Mutational analysis of a minibinder against the ribonuclease P protein component

The target was the ribonuclease P protein component from the Terrabacteria group.

Target sequence: MLVLYIAPNELEGTRVGITVSRRVGNAVVRNRVRRRLREALRARFSHLSPGSDVLVVARPASAQATWAELNAALDTLLQRAGATQGV

Starting binder sequence: QLLAPPSHRLTVLPADDADAYEGDGDEELDAGSMRDMYEITLNHYRRAVEHPEAVPGVPPSAIPRIAPFLRRLVEKARARLQ

This is the structural model for those sequences.
Amino acid sequence: MLVLYIAPNELEGTRVGITVSRRVGNAVVRNRVRRRLREALRARFSHLSPGSDVLVVARPASAQATWAELNAALDTLLQRAGATQGV
Amino acid sequence: QLLAPPSHRLTVLPADDADAYEGDGDEELDAGSMRDMYEITLNHYRRAVEHPEAVPGVPPSAIPRIAPFLRRLVEKARARLQ
Repeated sequence: MLVLYIAPNELEGTRVGITVSRRVGNAVVRNRVRRRLREALRARFSHLSPGSDVLVVARPASAQATWAELNAALDTLLQRAGATQGV
Repeated sequence: QLLAPPSHRLTVLPADDADAYEGDGDEELDAGSMRDMYEITLNHYRRAVEHPEAVPGVPPSAIPRIAPFLRRLVEKARARLQ
């Protein structure tokens, strides 16, 4: 559903980028996926490690994910990367 | 004062679809600015090239595909800055 890249950037702030492939769907579908990812990442921004460059890649399966599934996938990836503090 | 966090390495990814790392060249990019997107993708690209074996949790078959994918994103972001 999602691919997560995270690495230190040696700056003080954290930067976030999102990429959505045209294979995800038409422009309406891609815009919805992009907005949902942006919202999910914004909600977690304060929990991201400071000085991080974060890149999230939306795979085609993200077009059919529920809001709950999308957030759970993102949480799982961030936990596996060791990028968040606490629950 | 802590030692550098050991968990800031390249992302752990699901292994079930290796073509997700290659991209199709038609990716839409979104960031706070396109300069941010360029620098983010460049940072990840450099790390993938310099330490390809240091990507824990990524299946070995996917590791060679990460750098070419990231390079394509870097080039796309740079083109949009112009």

All structures and binding outcomes described here were computed, not measured.

When the starting binder was mutated by P6E and D30F, it was predicted to bind more strongly. Binder position 6, in a loop, made no lasting contact as either residue. On the second strand, Asp30 had formed salt bridges with target Arg34 and Arg38. Phe30 gave these up but kept the backbone hydrogen bond to target Ile18 and rested against Ile18, Val20 and Arg34, suggesting a useful nonpolar patch. Binder Thr11 and Leu13 also gained backbone bonds to target Ile6 and Leu4. Credit could not be divided from this design alone, which became the incumbent.

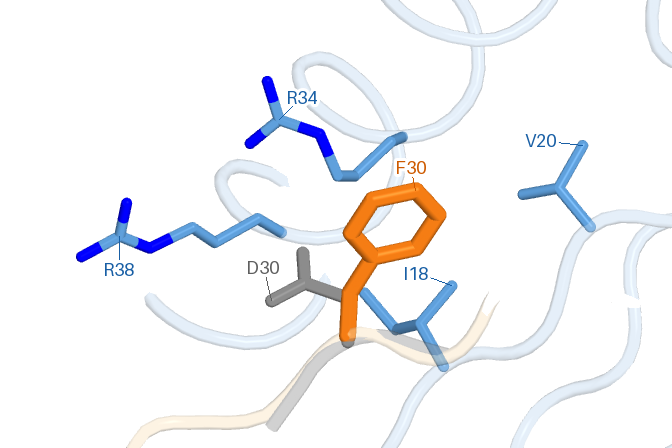
D30F with target Ile18, Val20, Arg34 and Arg38; close-ups show the old side chain in gray, the new one in orange and target residues in blue. Each close-up shows one of several predicted models, with close polar atoms joined by dashes; the text goes by what most predictions agree on, which may be fewer bonds.

The effect of H44F was to leave predicted binding comparable to the incumbent's. In the binder's first helix, His44 had touched target Tyr5 and hydrogen-bonded to the backbone of Asp53. Phenylalanine could not make that bond but reached further, to target Ile6, Ala7, Val54 and Leu55. The wider contact may have offset the lost bond, and the incumbent was retained.

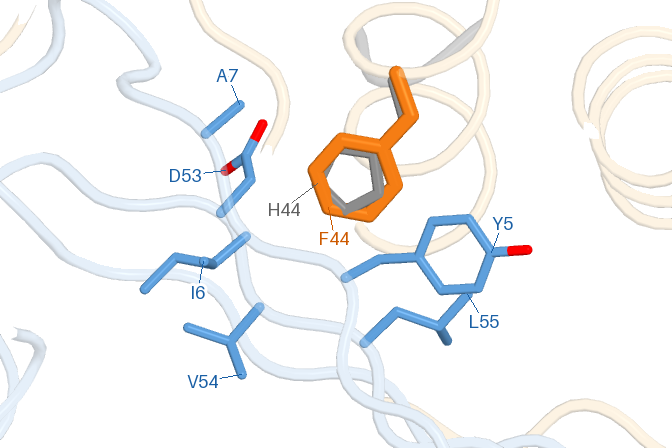
H44F with target Tyr5, Ile6, Ala7, Asp53, Val54 and Leu55.

Under E28D and I40L, predicted affinity moved sharply downward, and no reliable complex was obtained. Binder Glu28, on the second strand, had made a backbone bond to target Val20 and a salt bridge to Arg30. Binder Ile40, in the first helix, had lain against target Arg15, Val16 and Asp53. Shortening the acid or shifting the aliphatic branch could have spoiled the fit, but the effects were not separable.

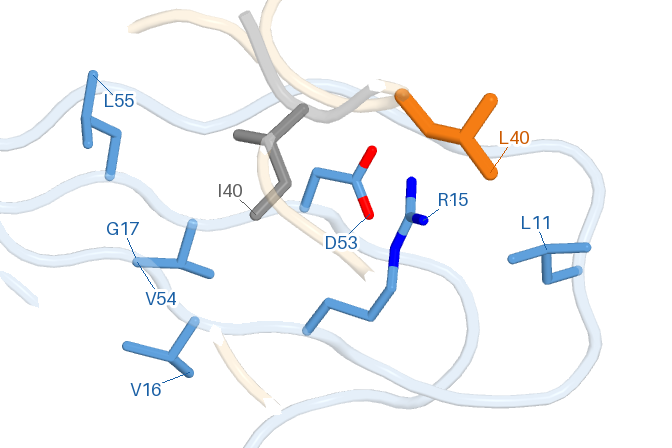
I40L with target Arg15, Val16, Gly17 and Asp53.

All told, the E22P variant was predicted to bind about as well as the incumbent. Glu22, in a binder loop, had no persistent partner, and proline only grazed target Val3, Tyr5 and Val57. Contacts around binder Leu10 and Thr11 rearranged without evident benefit, and the mutation was not kept.

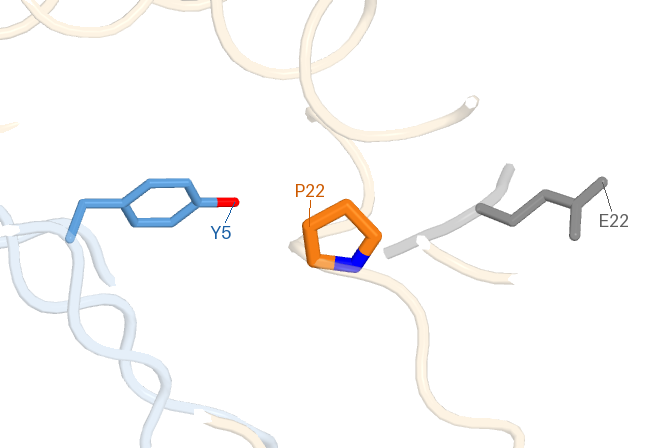
E22P with target Tyr5, the old binder superposed on the new pose.

The predicted consequence of I40P was greatly weakened binding, with no dependable placement of the binder. Proline lacks a backbone amide hydrogen and tends to break helices, so it probably disturbed the first helix as well as removing the isoleucine that had met target Arg15, Val16 and Asp53.

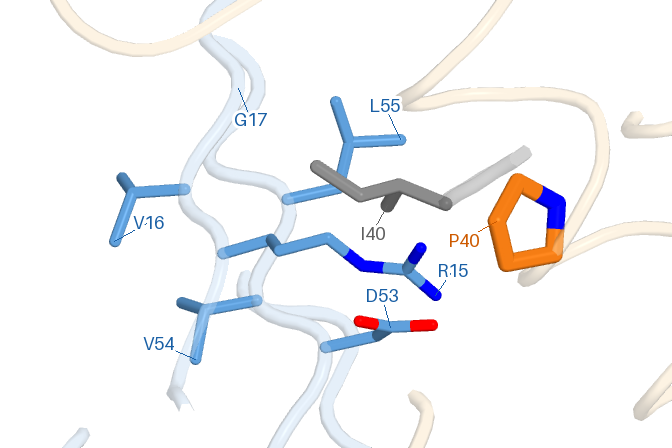
I40P with target Arg15, Val16 and Asp53, the variant superposed on the earlier pose.

E27Y was tried, and modelled binding dropped steeply. Glu27, on the binder's second strand, had sat against target Thr19 and Ser21, whereas tyrosine only brushed Ile18 and Thr19. The binder shifted, losing the hydrogen bond from its Asp24 to target Ser21 and the contact from its Leu29 to Thr19. The ring may have fitted poorly here, or the negative charge may have been missed.

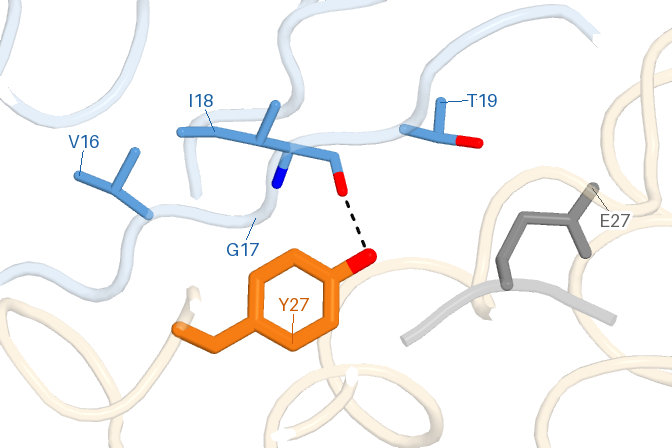
E27Y with target Ile18 and Thr19, the old binder superposed on the new pose.

When mutated by V12W and Y21K, the binder was predicted to bind less strongly. Val12, on its first strand, had contacted target Tyr5; tryptophan made only glancing contact with Leu2, Val3 and Arg59. Binder loop position 21 had no stable partner before or after. The pose moved, and binder Thr11 and Leu13 lost their backbone bonds to the target. The large indole may have dislodged the strand, although the lysine could also have contributed.

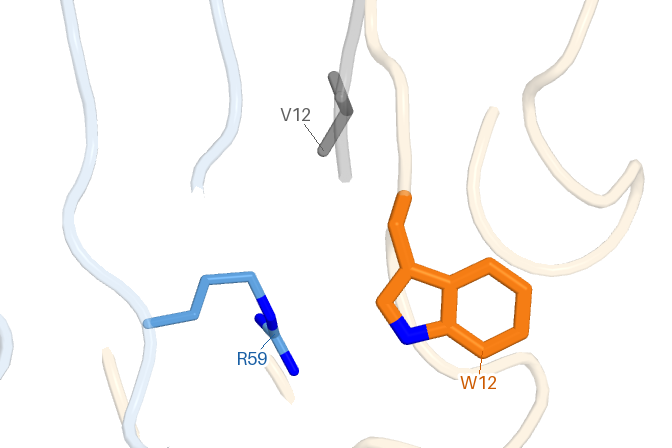
V12W with target Arg59, the old binder superposed on the new pose.

The effect of P14A and L29A was a large reduction in predicted binding, and the complex could not be modelled with confidence. On the binder's first and second strands, respectively, Pro14 had touched target Val3 and Leu29 had touched Thr19. Both mutations removed nonpolar surface, and this design did not show which mattered.

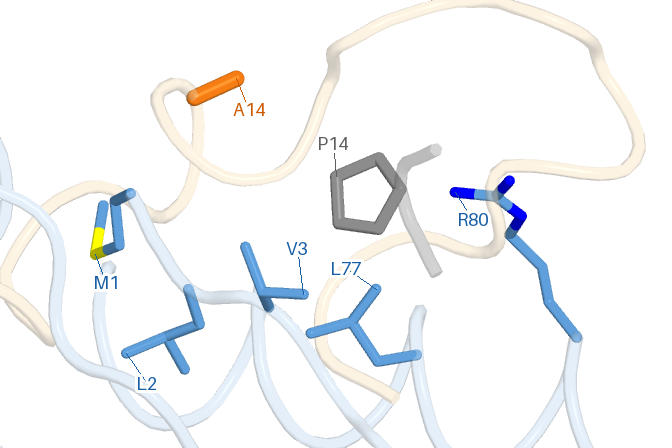
P14A with target Leu2, Val3, Leu77 and Arg80, the variant superposed on the earlier pose.

Under F30D, predicted affinity moved downward. The restored aspartate regained its salt bridges to target Arg34 and Arg38 but lost the side-chain contacts with Ile18 and Val20. The backbone bonds of binder Thr11 and Leu13 also disappeared. Because Glu6 remained, this reversion isolated the benefit of Phe30 and suggested that covering the nonpolar patch was worth more than pairing charges.

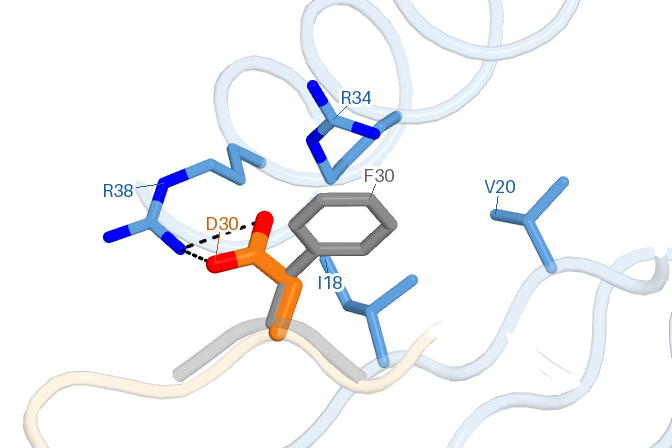
F30D with target Ile18, Val20, Arg34 and Arg38.

All told, the variant with E27L and L70W was predicted to bind far more weakly, and its placement was uncertain. Leucine removed the binder's acid beside target Thr19 and Ser21, while tryptophan enlarged a second-helix residue that had rested on target Tyr5. Either could have been responsible, though position 27 had already appeared sensitive.

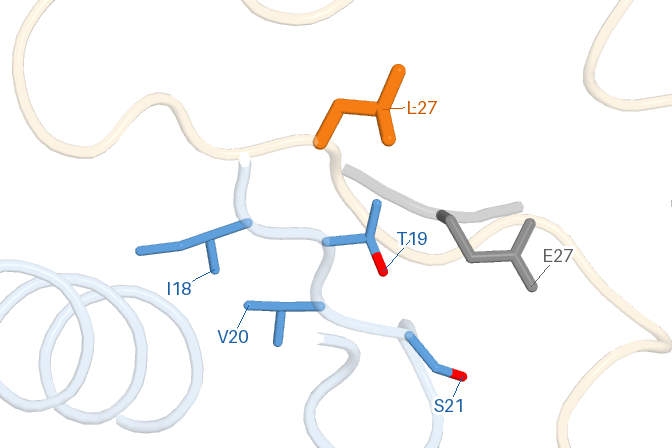
E27L with target Thr19, Val20 and Ser21, the variant superposed on the earlier pose.

The predicted consequence of E27K was much weaker binding, without a trustworthy pose. Charge reversal may have been unfavorable against this arginine-rich target. Binder Glu27 had made no salt bridge, however, so its contacts with target Thr19 and Ser21 did not explain the size of the loss.

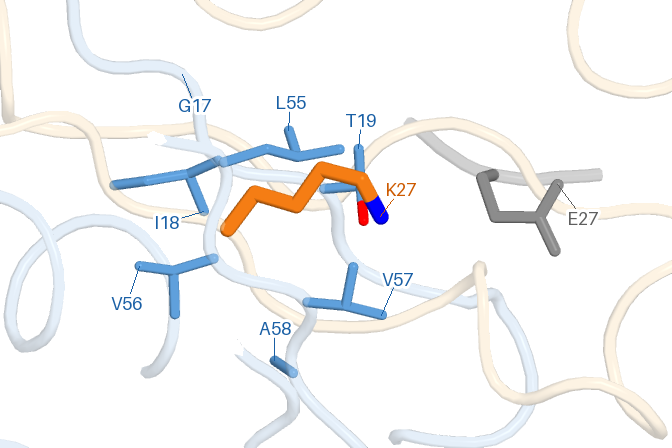
E27K with target Ile18, Thr19 and Val57, the variant superposed on the earlier pose.

L10A and F69T were tried together, and modelled binding fell markedly, leaving no well-defined complex. Leu10, in a binder loop, and Phe69, in the second helix, had both contacted target Tyr5, with Phe69 also reaching Val57. The smaller replacements probably stripped nonpolar cover from this area, but neither could be blamed individually.

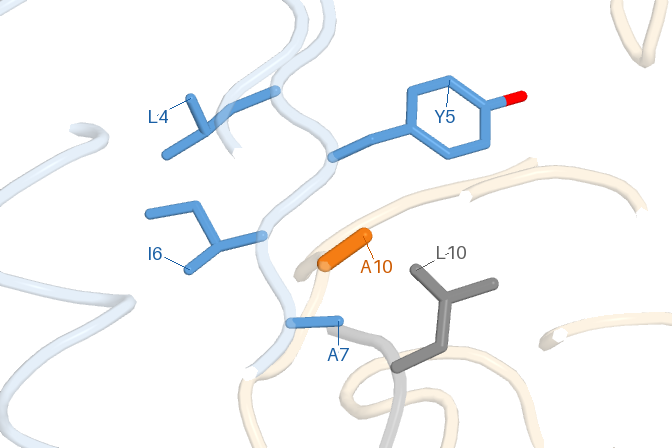
L10A with target Leu4, Tyr5, Ile6 and Ala7, the variant superposed on the earlier pose.

When mutated by L10V and L29S, the binder was predicted to bind less strongly. Its Val10 preserved the contact with target Tyr5, while its Ser29 replaced leucine's packing against target Thr19 with a hydrogen bond. Binder Leu13 lost its backbone bond to target Leu4. The new polar bond may have been a poor substitute for nonpolar bulk, although a cost from valine was not excluded.

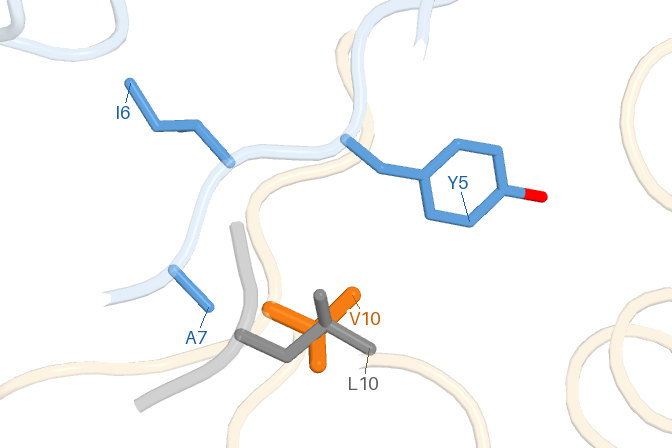
L10V with target Tyr5, Ile6 and Ala7.

The effect of P14A alone was improved predicted binding, and this design became the incumbent. Alanine gave up proline's contact with target Val3 and only lightly touched Leu2, Leu77 and Arg80, but neighboring binder Ala15 gained contact with target Ala73. Removing proline's backbone constraint may have let the end of the strand settle against the target. The result also implicated L29A in the earlier paired loss.

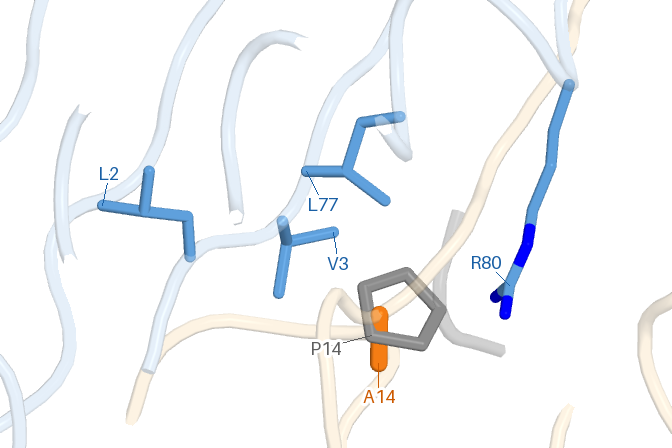
P14A with target Leu2, Val3, Leu77 and Arg80.

Under G32R, predicted affinity moved far downward, and no credible pose emerged. Gly32, in the loop before the binder's first helix, had made only marginal contact with target Val16. Arginine might have added unwelcome bulk and positive charge, or disfavored a turn that needed glycine; the contacts did not settle this.

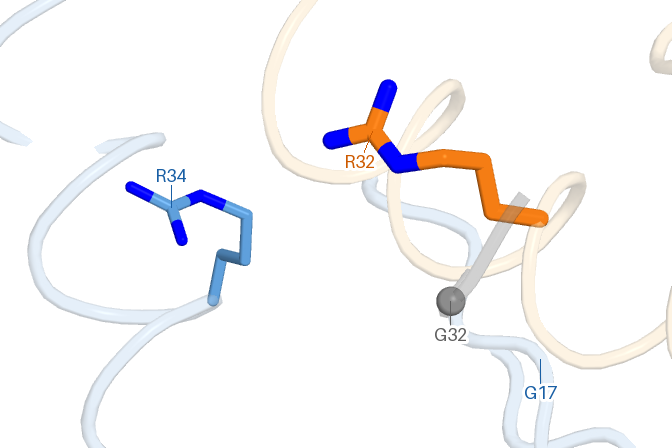
G32R with target Gly17 and Arg34, the variant superposed on the earlier pose.

All told, the variant with R9W and F69I was predicted to bind much more weakly and could not be positioned reliably. Binder loop residue Arg9 had only skimmed target Ile6, Ala7 and Pro8, whereas Phe69 had lain against Tyr5 and Val57. Both designs lacking Phe69 had thus fared badly, consistent with a need for its ring, but each carried another mutation.

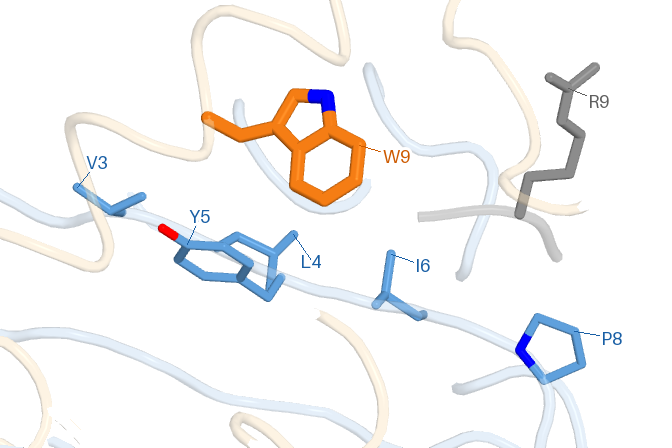
R9W with target Tyr5, Ile6 and Pro8, the variant superposed on the earlier pose.

The predicted consequence of E28D and F30L was weakened binding, although both binder residues kept their backbone bonds. The shorter Asp28 retained the salt bridge to target Arg30 but lost the one Glu28 made to Arg22 in the incumbent. Leu30 touched target Val20, Arg30 and Arg34, but its side chain no longer covered Ile18. Reduced reach at either position could have accounted for the decline.

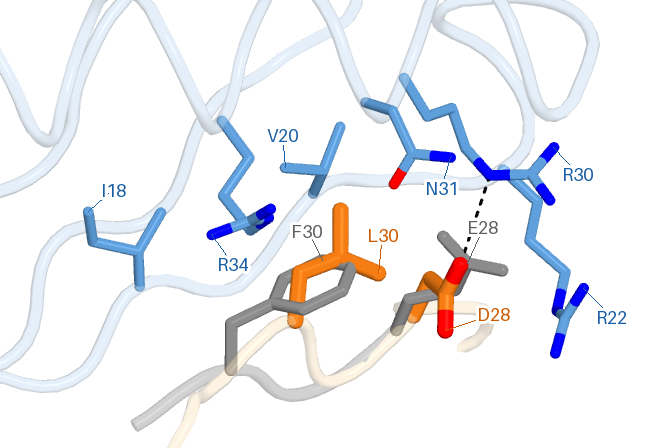
F30L and E28D with target Ile18, Val20, Arg22, Arg30 and Arg34.

E27R was tried, and modelled binding dropped. Arginine stayed against target Val20 and Ser21 but lost glutamate's contact with Thr19, as did binder Leu29. Binder Asp19 gained a salt bridge to target Arg59, which evidently did not compensate. Aromatic, aliphatic and basic replacements had all accompanied losses, suggesting that glutamate's charge, shape or both suited this site.

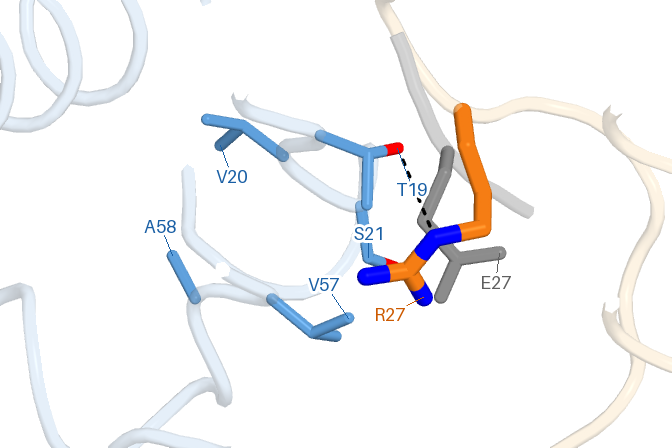
E27R with target Thr19, Val20 and Ser21.

The best design overall carried P6E, D30F and P14A. It was predicted to bind far better than the starting binder, with a confidently modelled interface.

Final binder sequence: QLLAPESHRLTVLAADDADAYEGDGDEELFAGSMRDMYEITLNHYRRAVEHPEAVPGVPPSAIPRIAPFLRRLVEKARARLQ

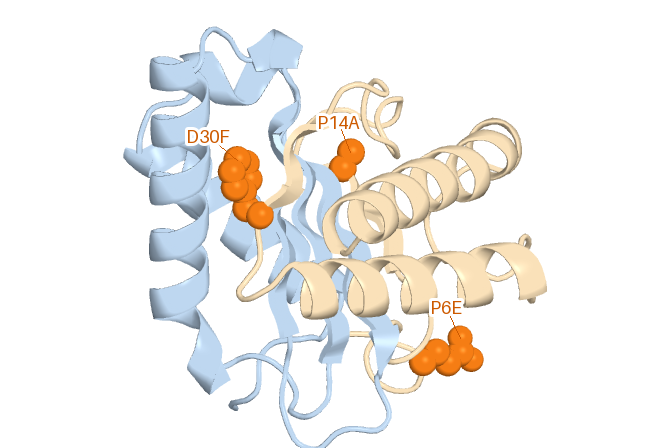
The final complex, with the target in pale blue, the binder in pale orange and side chains differing from the start as orange spheres.

The predictions favored a binder that paired its backbone with the target along two stretches: binder residues 11 to 15 with target Leu2, Leu4 and Ile6, and binder residues 26 to 30 with target Ile18, Val20 and Arg22. On the first, alanine was preferred to proline at position 14. On the second, the clearest preferences were glutamate at 27 and phenylalanine at 30, over target Ile18 and Val20. Paired mutations gave weaker support for a long acid at 28, reaching target Arg22 and Arg30, and leucine at 29, against Thr19.

The predictions also favored retaining the binder's nonpolar Leu10, Val12, Phe69 and Leu70 around target Tyr5, and its Ile40 against target Arg15 and Val16, although most of this evidence came from paired mutations. Binder position 44 tolerated histidine or phenylalanine, and position 22 tolerated proline. Disfavored choices were proline at 40, arginine at 32, basic or aromatic residues at 27, and aspartate at 30, even though it formed salt bridges with the target.